Researcher: How does a nanobody grip a surface where oily side chains lie among charged ones, covering the former without stranding the latter away from water? The target is a DUF4258 domain-containing protein from Pseudomonadota.

Target sequence: MDHILSDHARKRILKRKIGTEWIEITLAHPARTENDDVDPTLAHTLRPIPEKGFQILPVIYNETADPVTVVTAYFDDEVSDR

Starting nanobody: QVQLQESGGGLVQAGESLRLSCAASGGTFSFDAMGWFRQAPGKEREFVASINSSGSTTYAMDFVKGRFTISRDNSKNTLYLQMNSLKPEDTAVYYCAAAQLRRSSGYYYGTRYWGQGTQVTVSS

Modeller: All structures and binding outcomes here are computed predictions, not measurements. Numbering runs sequentially along each chain, without an antibody scheme. Each variant changes the binder and is compared with the template, the best design so far.

Researcher: Y to W at position 59, in CDR2, replaces a tyrosine with no steady target contact. How does it stack up?

Modeller: Roughly level in predicted binding, so the template stays. W59 lies against target I25 and R47, apparently for little net gain.

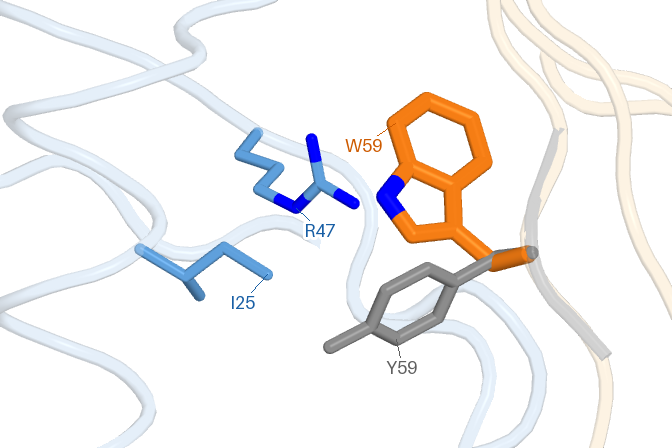
Y to W at position 59, with the old side chain gray, the new one orange, and target I25 and R47 blue. In every panel, a dashed line is a polar contact in that particular model; the description keeps to bonds found in a majority of the models.

Researcher: Q100, in CDR3, also lacks a lasting contact. True or false: Q to R at position 100 favors binding.

Modeller: False; predicted binding is about the same. Arginine finds no steady partner either.

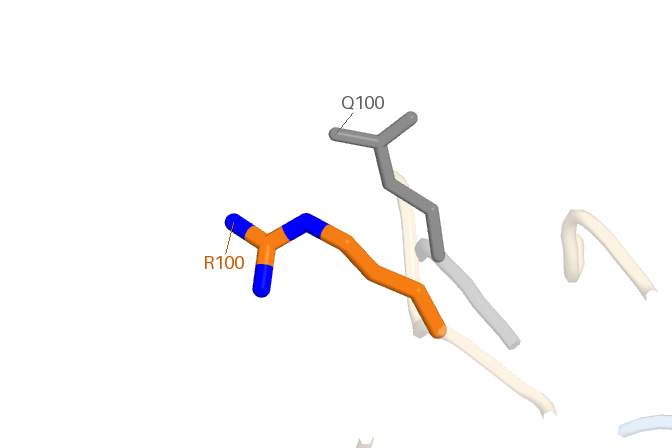
Q to R at position 100, with no target residue close enough to show.

Researcher: The backbone of G110, in CDR3, hydrogen-bonds to target D76. What does G to F at position 110 do?

Modeller: It weakens predicted binding. No reliable pose emerges; perhaps the loop needs glycine's smallness or flexibility.

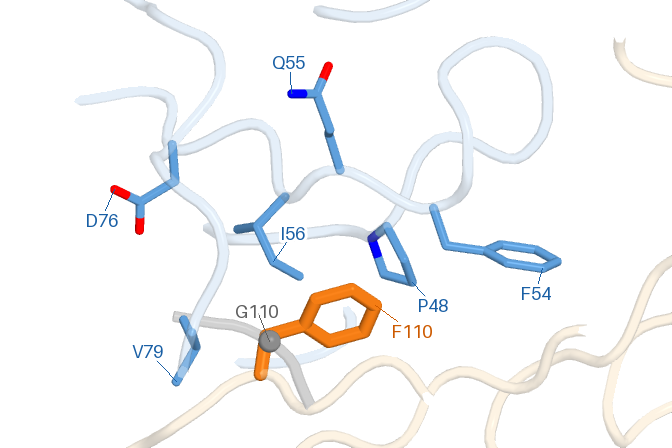
G to F at position 110, with target F54, I56 and D76.

Researcher: A98, in CDR3, only grazes target F54. How does A to S at position 98 fare?

Modeller: About equally, by prediction. Serine also just grazes F54, so its hydroxyl seems to add little.

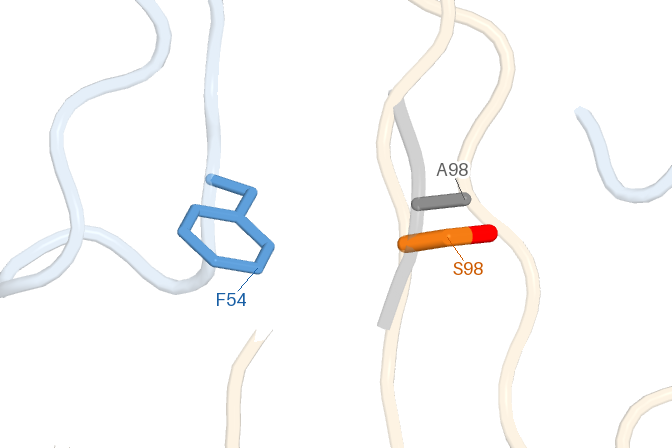
A to S at position 98, with target F54.

Researcher: Any penalty from Y to F at position 59, removing the unengaged tyrosine's hydroxyl?

Modeller: None predicted, and no bonus. Phenylalanine likewise makes no lasting contact.

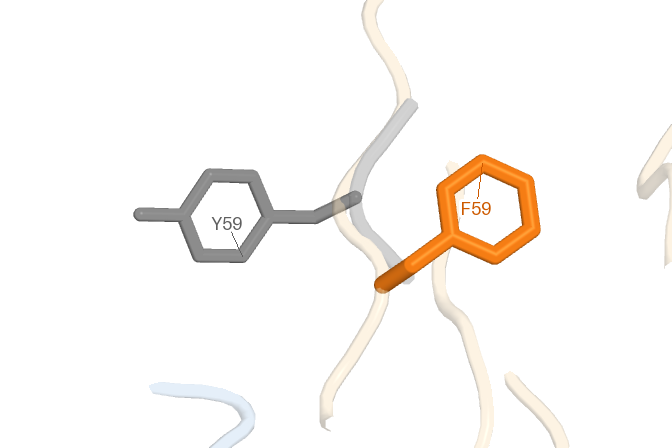
Y to F at position 59, with no target residue close enough to show.

Researcher: L101, in CDR3, rests against target R32, L46 and I56. Claim: L to D at position 101 makes a better binder.

Modeller: Disagree; it is predicted to bind worse. Its pose is uncertain, but a carboxylate probably loses water at a cost beside those hydrocarbon side chains.

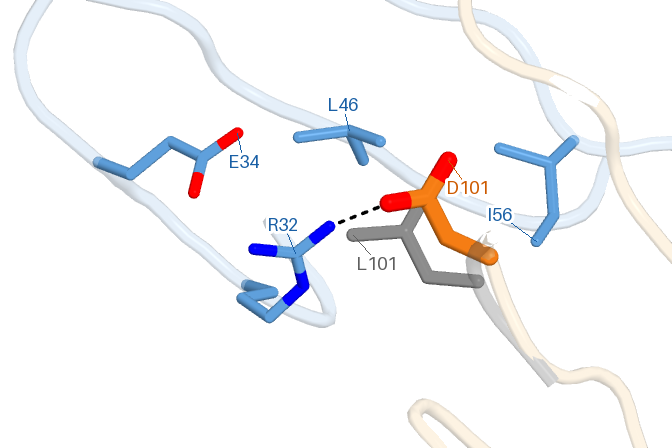
L to D at position 101, with target R32, E34, L46 and I56.

Researcher: How does L to N at position 101, against that same patch, stack up?

Modeller: Behind the template in predicted binding, again without a dependable pose. Asparagine is neutral, which suggests that losing nonpolar packing matters even without a charge.

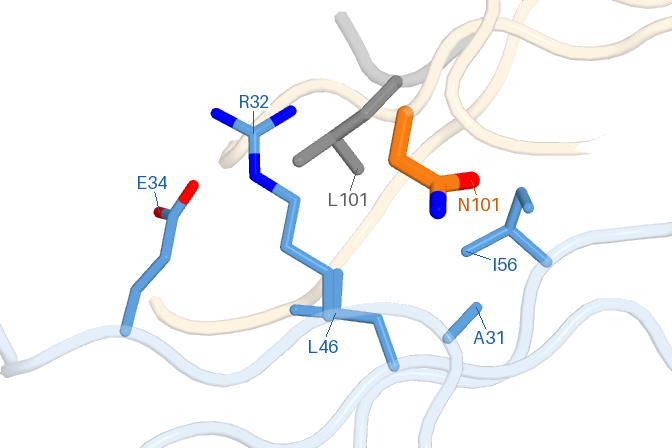
L to N at position 101, with target R32, L46 and I56.

Researcher: Y107, in CDR3, has no stable target partner. True or false: Y to H at position 107 favors binding.

Modeller: False; modelled binding holds steady. Histidine just brushes target D76, while binder Y109 loses its contact there.

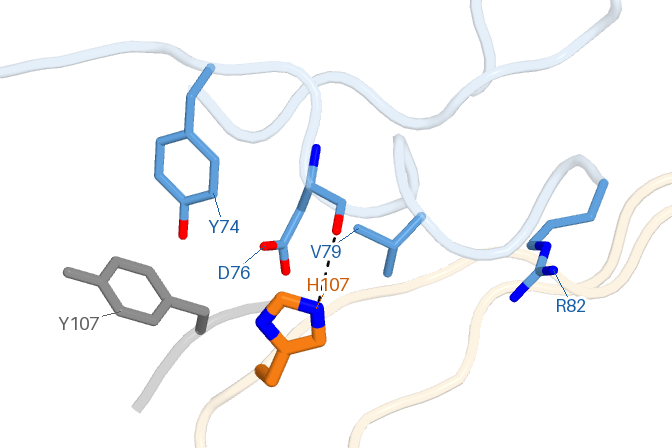
Y to H at position 107, with target D76, V79 and R82.

Researcher: A99, in CDR3, touches target F54. What does A to V at position 99 do?

Modeller: It strengthens predicted binding, and this variant becomes the template. Valine reaches both target P48 and F54, plausibly filling a small nonpolar gap. Binder R112 also gains a salt bridge to target D76, while binder L101 loses touch with target L46.

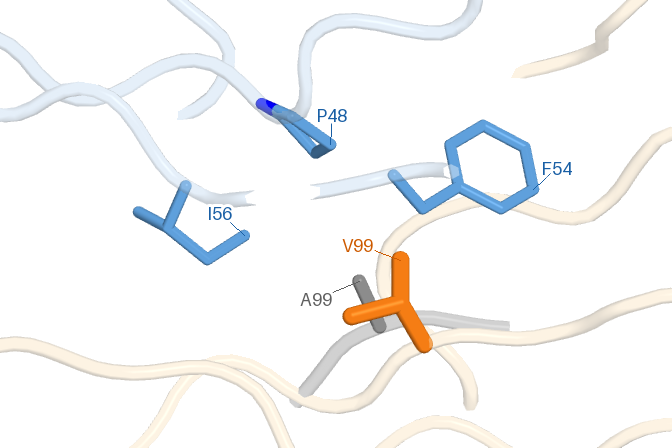
A to V at position 99, with target P48, F54 and I56.

Researcher: Take T to W at position 57, in CDR2, with L to I at position 101. T57 has no steady contact; L101 touches target R32 and I56. How does the pair fare?

Modeller: Better, by prediction, and both changes enter the template. W57 spreads over target I25, H29 and R47, hydrogen-bonding to H29. I101 keeps leucine's contacts and adds target L46 and P48. Broader packing probably helps, though this variant cannot apportion the credit.

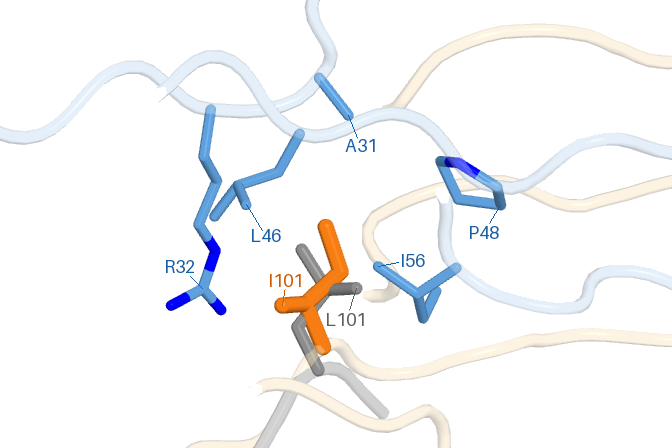
L to I at position 101, with target R32, L46, P48 and I56.

Researcher: S50, in CDR2, sits against target F54. Any penalty from S to D at position 50?

Modeller: Yes, a predicted penalty. Aspartate still touches F54 and forms a salt bridge with target R47, but binder A33, F37 and F47 lose contacts. Burying charge beside the ring may cost more than the bridge repays.

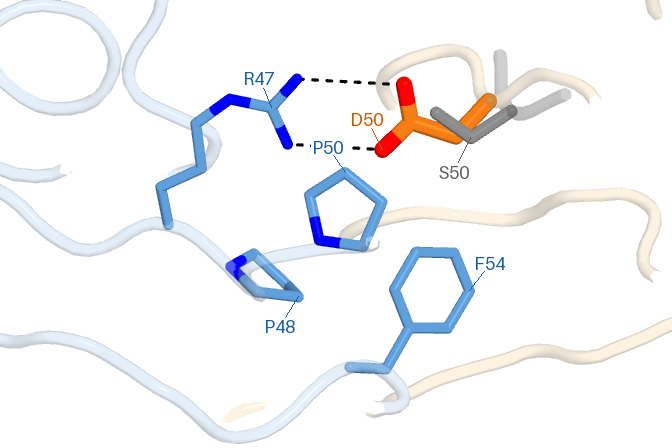
S to D at position 50, with target R47 and F54.

Researcher: In this template, Y107 leans on target V79 and R82. Claim: Y to K at position 107 makes a better binder.

Modeller: Agree, it is predicted to bind better and becomes the template. Lysine lies against target D76. Its positive charge may suit that acidic loop better than tyrosine or mostly neutral histidine, although it shows no salt bridge.

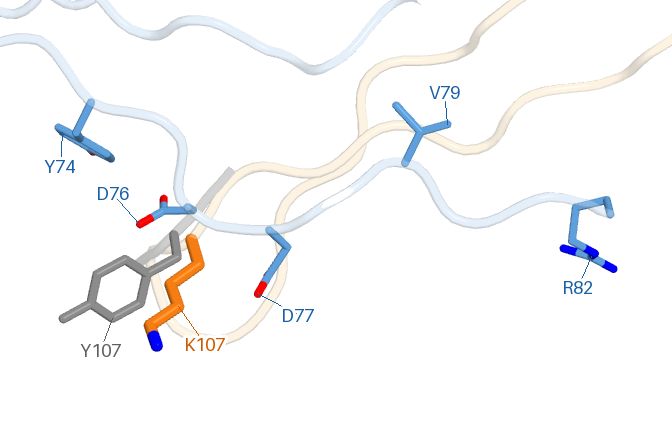
Y to K at position 107, with target D76, D77, V79 and R82.

Researcher: A97, in CDR3, touches target F54, and G110 now pairs with the backbone of target S80. How does A to L at position 97 with G to R at position 110 stack up?

Modeller: Far behind the template in predicted binding. L97 still touches target F54; R110 meets target F54, Q55 and I56 and hydrogen-bonds to the G53 backbone instead of S80. Crowding around F54 is plausible, but neither change is isolated.

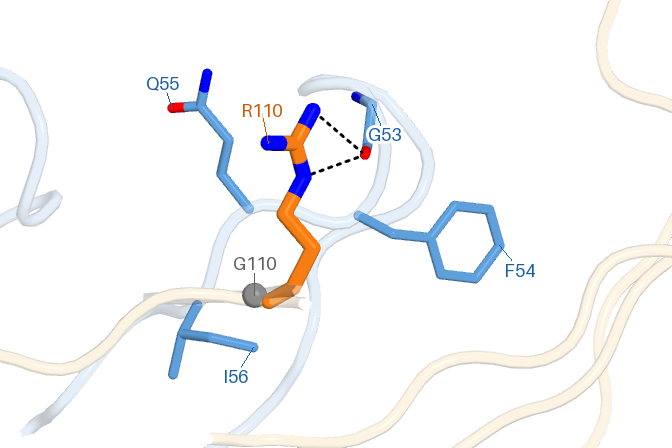
G to R at position 110, with target G53, F54, Q55 and I56.

Researcher: G35, in CDR1, skims target F54, while Y59 now contacts target P50 and E51, hydrogen-bonding to E51. True or false: G to D at position 35 with Y to H at position 59 favors binding.

Modeller: False; the pair is expected to disfavor binding strongly. No trustworthy pose emerges. Charge near F54 or lost tyrosine contacts could be responsible.

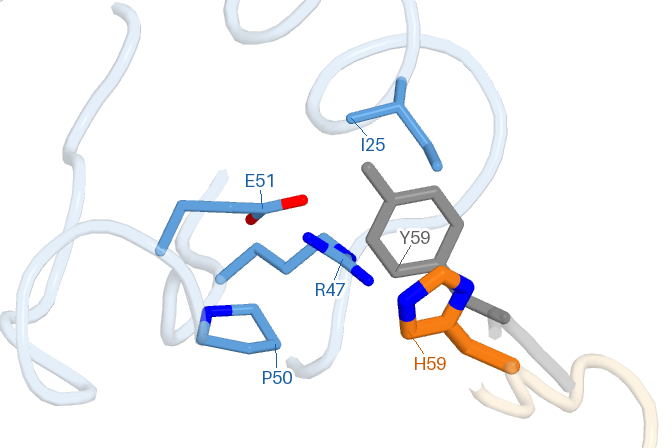
Y to H at position 59, with target R47, P50 and E51.

Researcher: W57 covers target I25, H29 and R47. What does W to S at position 57 do?

Modeller: It weakens predicted binding. Serine holds none of those contacts, suggesting that tryptophan's broad ring contributes in its own right.

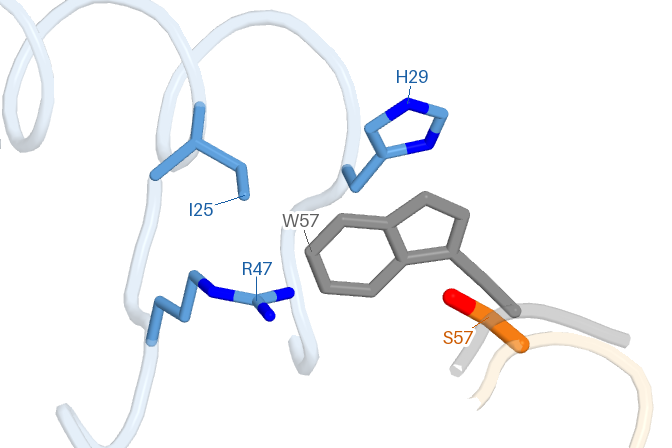
W to S at position 57, with target I25, H29 and R47.

Researcher: How does G to W at position 35 fare, where glycine skims target F54?

Modeller: Far worse, by prediction. Tryptophan reaches target P48, P50 and F54, but binder A33 loses P48 and F54, and binder F37 loses target G53. The ring probably wedges its neighbours away from the target.

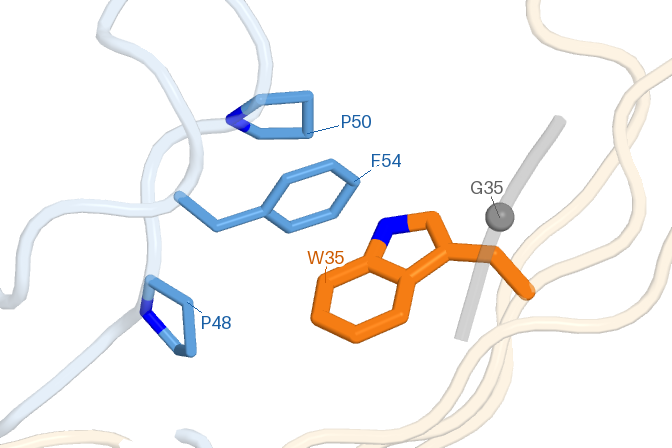
G to W at position 35, with target P48, P50 and F54.

Researcher: V99 nestles against target P48 and F54. Any penalty from V to Y at position 99?

Modeller: Yes, a large predicted penalty. The pose is unresolved, but tyrosine is probably too big for the space.

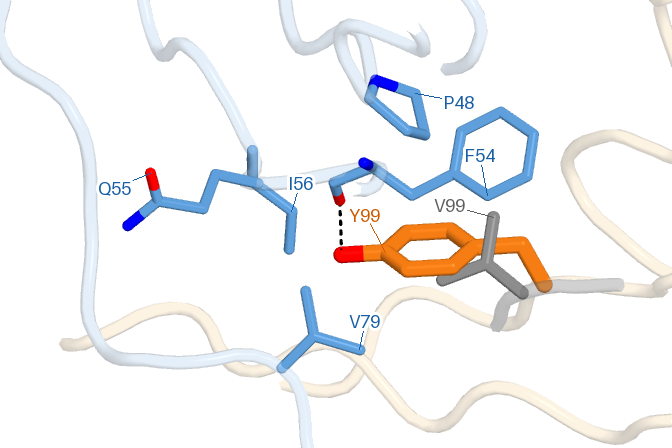
V to Y at position 99, with target P48, F54 and I56.

Researcher: Claim: V to L at position 99, replacing that same valine, makes a better binder.

Modeller: Disagree; it is predicted to bind worse. Leucine keeps target P48 and F54 and adds I56, yet binder Y108 loses its hydrogen bond to target E34. The extra length may shift CDR3.

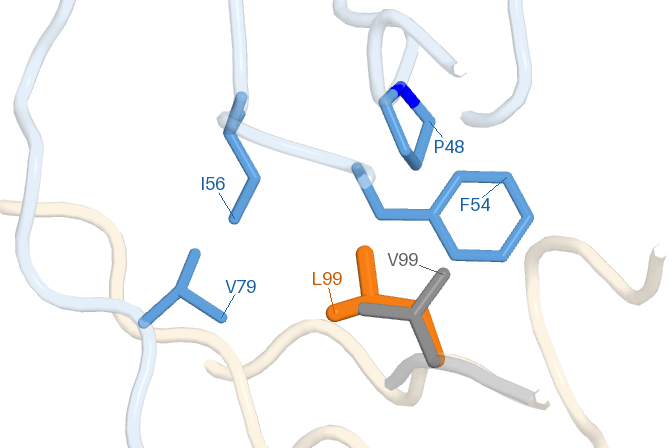
V to L at position 99, with target P48, F54 and I56.

Researcher: Y108, in CDR3, hydrogen-bonds to target E34, H44 and, through its backbone, D76, and lies against L46 and P58. G110 pairs with target S80. How does Y to W at position 108 with G to V at position 110 stack up?

Modeller: Far behind in predicted binding. W108 touches target R32, E34 and L46 without tyrosine's hydrogen bonds. V110 meets target I56 and V79 and pairs with the E78 and S80 backbones. Losing either the hydroxyl or glycine's flexibility could explain it.

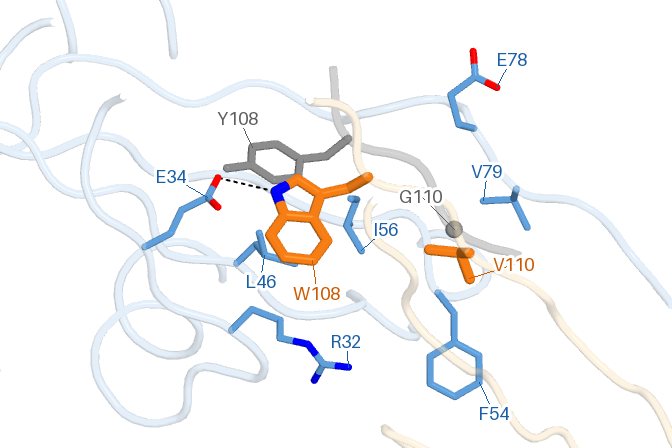
Y to W at position 108 and G to V at position 110, with target E34, L46, I56 and V79.

Researcher: Which design is best overall?

Modeller: The template carrying T to W at position 57, A to V at position 99, L to I at position 101 and Y to K at position 107. It is predicted to bind far better than the start, with a confidently modelled interface.

Its sequence: QVQLQESGGGLVQAGESLRLSCAASGGTFSFDAMGWFRQAPGKEREFVASINSSGSWTYAMDFVKGRFTISRDNSKNTLYLQMNSLKPEDTAVYYCAAVQIRRSSGKYYGTRYWGQGTQVTVSS

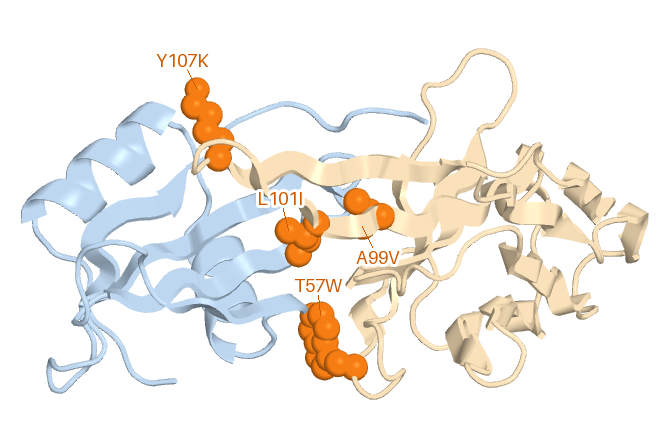
The final complex, with the target pale blue, the binder pale orange and the changed side chains as orange spheres.

Researcher: What does this target want from a binder?

Modeller: The predictions favor a close fit around target P48 and F54, from small binder residues A33, G35, S50 and A97, plus valine at 99, where alanine seems too small and leucine too long. They favor a branched hydrocarbon at binder position 101, against target L46 and I56, and tryptophan at 57, over target I25, H29 and R47.

Around that core, the favored design pairs binder D32 with target R32 and binder R103 with target E34 and D37, though no variant tests those bridges. It hydrogen-bonds through binder Y59 and Y108, places lysine at 107 beside target D76, and joins the binder backbone at G110 and R112 to the target's tail.

The predictions argue against aspartate or asparagine at binder position 101, aspartate at 50, and bulky rings at 35, 99 or 110. A new contact is worth little if it disturbs the fit around it.